The starting design was a 69-residue minibinder that laid two helices against a putative site-specific recombinase from Streptococcus, on a largely helical surface bordered by a short strand. All structures and binding outcomes described here were computed predictions, and none was measured experimentally.

Target sequence: MDKLELKRQTSNIFTGRLFCGDCGSAFESKVWHSTSKYKRTIYQCNAKYKGEHKCQTPHVTEEEIKGWFLSAMNQLLSNREEIIANTELLIDMAKDTSSLEAKMDDLEHQLESIRQDIGELVDRNARKAQNQELYQKQYATLVIAYQEKQKELHETTSVLEEQKSKRISLDGFIQQLKQQDDFITDFNQELWQTSVERLEIKEGKEISLTFKNGVRIDF

Starting binder sequence: SKEPTPAQQIRMRLRDSSFKARNDLLMELGEKQGLKPPIVQKMMRTHYKKLMKIHDEQMQAVDEDVAAQ

The binder's first helix ran past Leu14, lodged against target Gln75, Asn79 and Ile217, to Gln33, beside target Leu100 and Gln163. Between them, its Leu25, Leu26 and Leu29 covered a hydrophobic patch formed by target Leu89, Leu90 and Met93. The second helix ran back along the target from Met93 to Glu81. Each round made substitutions in the parent, the best binder so far, and was judged against it.

The first round, Ser18Gly, removed a hydroxyl that hydrogen-bonded to target Asn86. Computed binding went down, and no reliable pose emerged. Losing that bond may have mattered, as may glycine's tendency to loosen a helix.

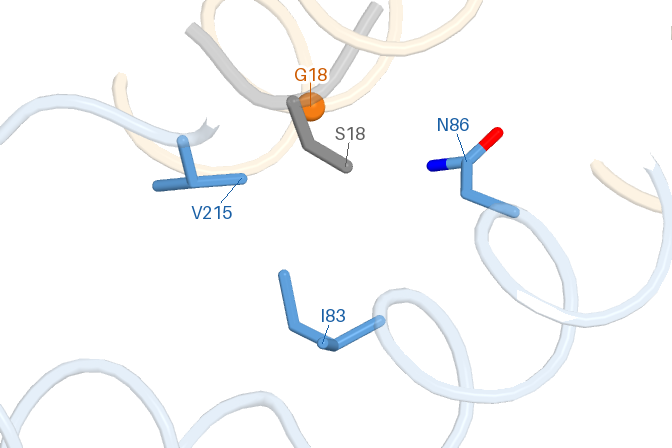
Ser18Gly near target Ile83, Asn86 and Val215, with the old side chain gray, the new residue orange and the target's residues blue. Throughout, dashed lines are the polar contacts of just the one model drawn; the discussion ignores those that don't recur across predictions.

Phe19Gln replaced a ring that only grazed target Asn86. The modelled interface deteriorated, leaving the binder's placement uncertain. So marginal a contact did not explain the loss.

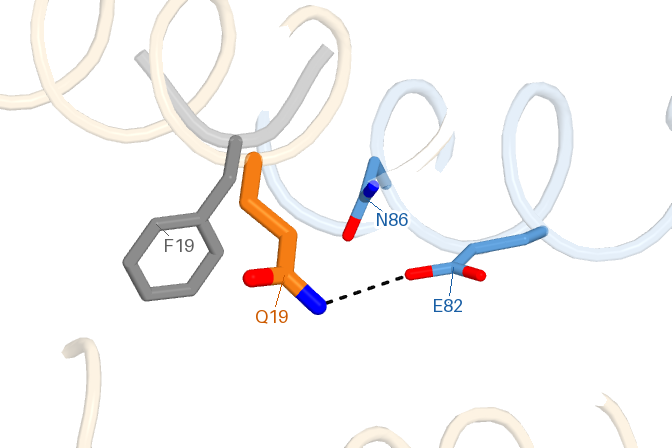
Phe19Gln beside target Glu82 and Asn86.

Leu14Tyr and Ile54Lys came together, altering the leucine against target Gln75, Asn79 and Ile217 and the isoleucine against target Glu81. Computed binding went down sharply, with no dependable pose. Burying a tyrosine hydroxyl could have been costly, but its effect could not be separated from the lysine's.

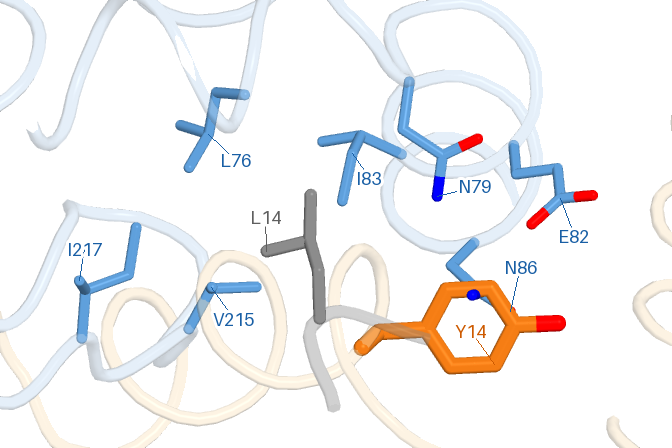
Leu14Tyr, laid onto the parent's pose, among target Leu76, Asn79, Ile83, Val215 and Ile217.

Leu25Phe enlarged a side chain resting on target Leu90, while Val40Thr changed one with no consistent partner on the target. The pair was predicted to weaken binding greatly. The new contacts were unresolved, though a rigid ring may have fitted poorly in the leucine's space.

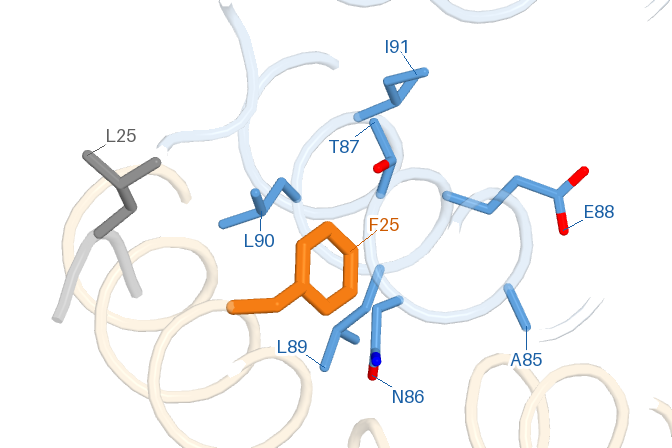
Leu25Phe, superimposed on the parent's pose, beside the target segment from Ala85 to Ile91.

Met43Arg put a charge where methionine had lain against target Met93. Computed binding stayed about level. The arginine only brushed target Leu89, Met93 and Asp96, while binder Val40 came to rest on Met93, perhaps compensating. The substitution was not kept.

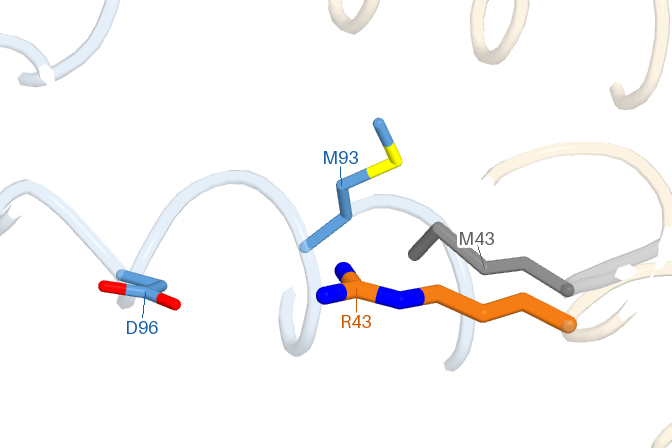
Met43Arg with target Met93 and Asp96.

The next round combined Arg11Met with Leu14Phe. The arginine had hydrogen-bonded to target Asn79 and the backbone of Ser78, a turn from the leucine's seat on Gln75, Asn79 and Ile217. The modelled interface was about as good as before, and the parent stood. Phe14 kept the leucine's partners and added target Leu76, Ile83 and Val215, but Met11 scarcely reached Asn79, and binder Ser17 lost its bond to the backbone of target Arg216. Broader hydrophobic contact plausibly offset the missing hydrogen bonds.

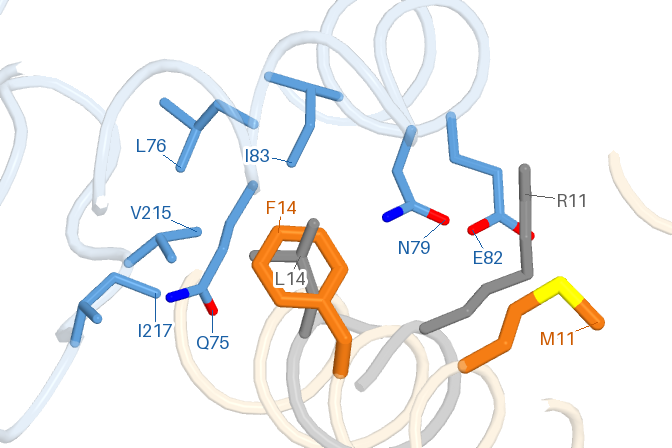
Leu14Phe and Arg11Met among target Gln75, Leu76, Asn79, Ile83, Val215 and Ile217.

Gln33Leu replaced a residue that touched target Leu100 and hydrogen-bonded to Gln163, and Leu35Ile reshaped a loop residue that skimmed target Met93. Together they were predicted to weaken binding, and the binder could not be placed with confidence. Leucine's inability to make the amide's hydrogen bond was one possible cause.

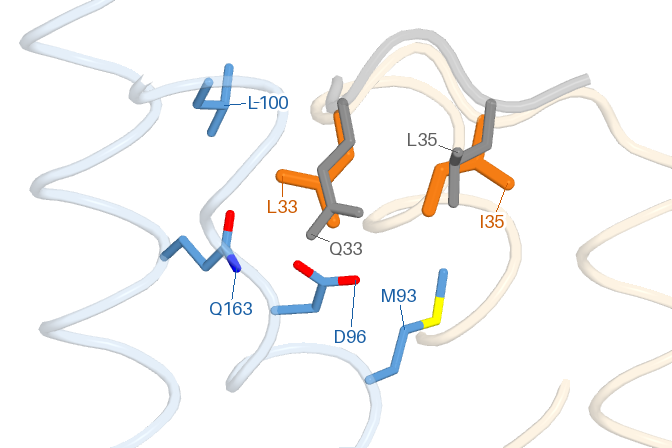
Gln33Leu and Leu35Ile near target Met93, Asp96, Leu100 and Gln163.

Ser18Pro and Arg22Gln changed the serine bonded to target Asn86 and the arginine lying across target Asn86, Leu89 and Leu90. Computed binding went down, without a trustworthy pose. Proline, like glycine earlier, lacked the hydroxyl and was ill suited to a helix, although the glutamine may also have contributed.

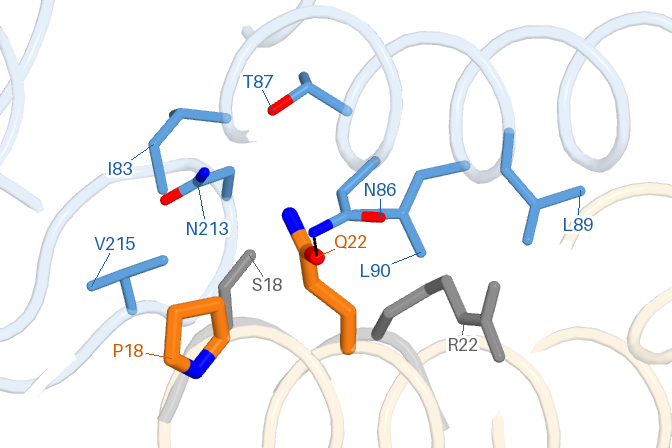
Arg22Gln and Ser18Pro beside target Ile83, Asn86, Leu89, Leu90 and Val215.

Gln58Ala removed an amide that hydrogen-bonded to target Glu81. Predicted binding was essentially unchanged, and the parent was retained. The alanine made only glancing contact with target Asn79, so the original bond probably contributed little.

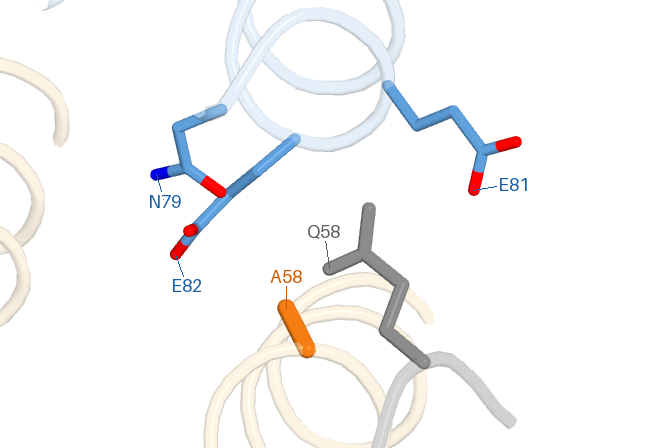
Gln58Ala near target Asn79, Glu81 and Glu82.

Arg22Met and Ile54Gln replaced the arginine on target Asn86, Leu89 and Leu90 and the isoleucine on target Glu81. Computed binding held roughly steady, and neither was adopted. Met22 kept the same partners, suggesting that this packing did not require a charge. Gln54 found no lasting contact, binder His47 gained a hydrogen bond to target Asn86, and binder Arg11 lost its bonds to target Ser78 and Asn79.

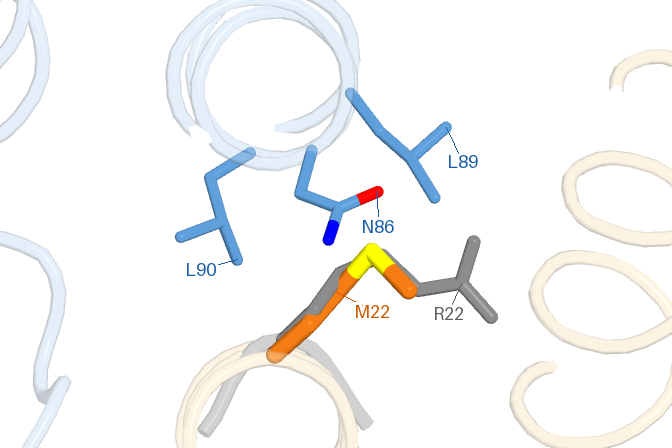
Arg22Met against target Asn86, Leu89 and Leu90.

Arg15Tyr and Gln33Tyr introduced two rings. Arg15 had lightly touched target Asn79 and Glu82, whereas Gln33 had engaged target Leu100 and Gln163. The modelled interface deteriorated severely, and no clear arrangement remained. This again suggested a role for the glutamine's hydrogen bond, but neither replacement of Gln33 was made alone.

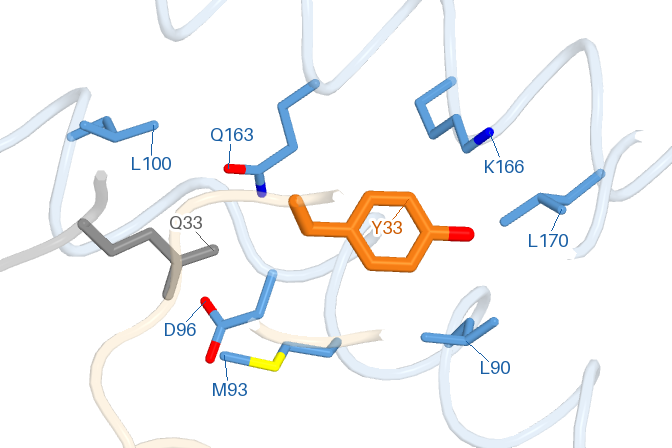
Gln33Tyr, laid onto the parent's pose, among target Met93, Leu100, Gln163 and Lys166.

On the second helix, Leu51Ala shortened a side chain against target Ala85 and Asn86, and His55Leu removed a hydrogen-bond partner of target Glu82. The combination was predicted to weaken binding. With the pose uncertain, either the smaller packing surface or the lost polar group could have been responsible.

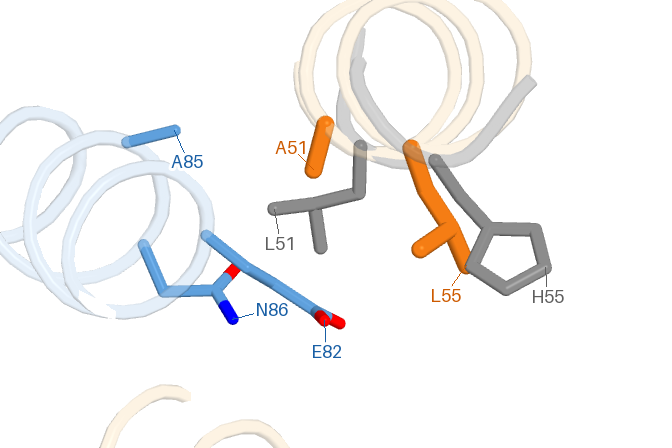
Leu51Ala and His55Leu with target Glu82, Ala85 and Asn86.

Ala21Gln lengthened a side chain seated on target Gly214 and Val215, and Lys50Arg altered the salt-bridge partner of target Glu88. Computed binding went down steeply, and no pose was convincing. Since arginine preserved the charge, crowding by the glutamine seemed the likelier cause, though the two were not tested apart.

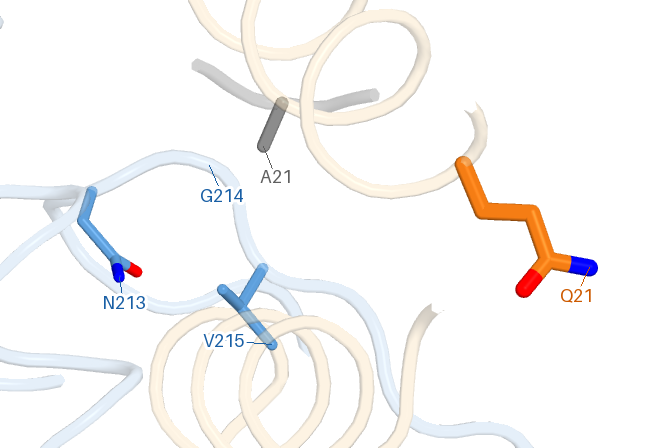
Ala21Gln, overlaid on the parent's pose, beside target Asn213, Gly214 and Val215.

Arg22Gly removed the side chain spanning target Asn86, Leu89 and Leu90, while Ile54Thr changed the residue against target Glu81. The modelled interface improved greatly, and this binder became the parent. Gly22 only skimmed target Leu90 and Met93, and Thr54 rested on target Glu82. Binder Ser17 gained contact with target Val215, and binder Leu25 with Met93. Binder Ser18 traded its hydrogen bond to Asn86 for packing, and binder Leu26 left Leu89. Shedding a long side chain may have let the helices settle differently, but neither substitution could be credited alone.

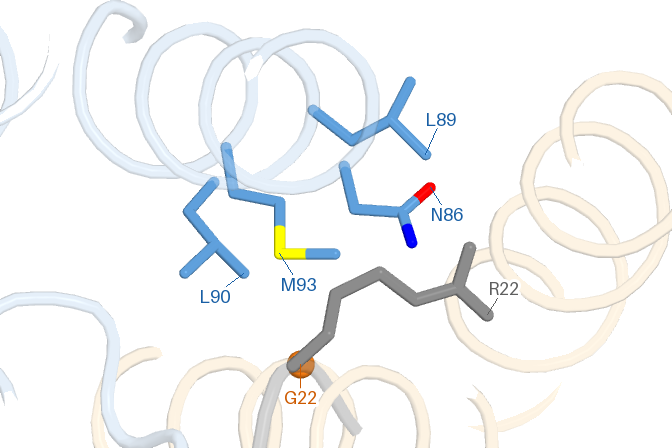
Arg22Gly beside target Asn86, Leu89, Leu90 and Met93.

Ile39Gly removed a second-helix side chain that had no regular contact with the target. Computed binding went up, and the substitution was carried forward. Gly39 merely grazed target Ser99, too little to explain the gain. Farther away, binder Leu14 gained contact with target Gln75 and Leu76, and binder Ser18 recovered its bond to Asn86, although other contacts lapsed, including binder Arg11's bond to Asn79. The benefit may have come indirectly, through a shift in the binder's seating.

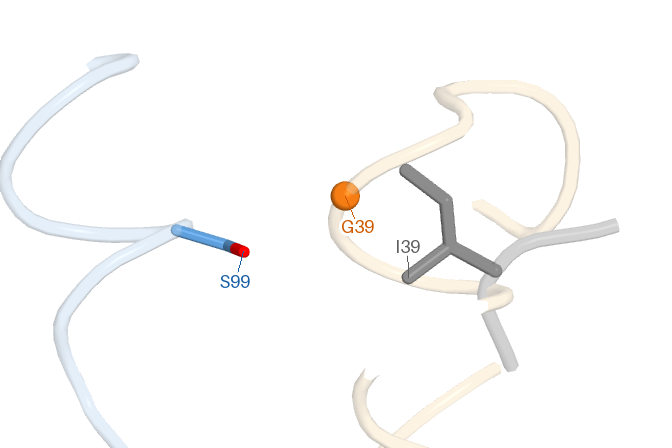
Ile39Gly near target Ser99, with the old binder laid onto the new pose.

The best design thus carried Arg22Gly, Ile39Gly and Ile54Thr. It had a confidently modelled interface and was predicted to bind far better than the start.

Final binder sequence: SKEPTPAQQIRMRLRDSSFKAGNDLLMELGEKQGLKPPGVQKMMRTHYKKLMKTHDEQMQAVDEDVAAQ

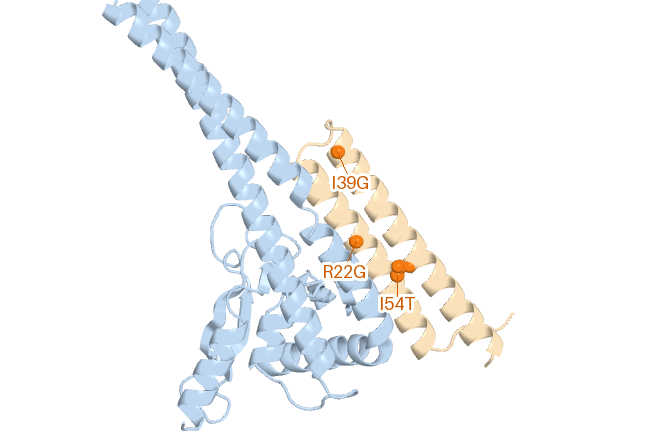
The final complex, with the target pale blue, the binder pale orange and the substituted residues as orange spheres.

The predictions favored a first helix with a hydrophobic face: binder Leu14 among target Leu76, Ile83 and Ile217, and binder Leu25, Leu26 and Leu29 around target Met93. Polar groups accompanied it, with binder Ser17, Ser18 and Gln33 bonding to the target's Arg216 backbone, Asn86 and Gln163, and binder Arg11 and Lys32 pairing with target Glu82 and Glu162. On the second helix, Leu51 and Thr54 finally covered target Leu89, while His47 and Gln58 bonded to target Asp96 and Asn86.

The predictions also favored less bulk in places, namely glycine at binder position 39, and glycine at 22 together with threonine at 54. Positions 43 and 58 tolerated change in the starting design, whereas Ser18 and Phe19 were best kept. On the less certain evidence of paired substitutions, the changes to avoid were larger residues at 21 and 25, tyrosine at 14, and the loss of Gln33 or of Leu51 and His55 together.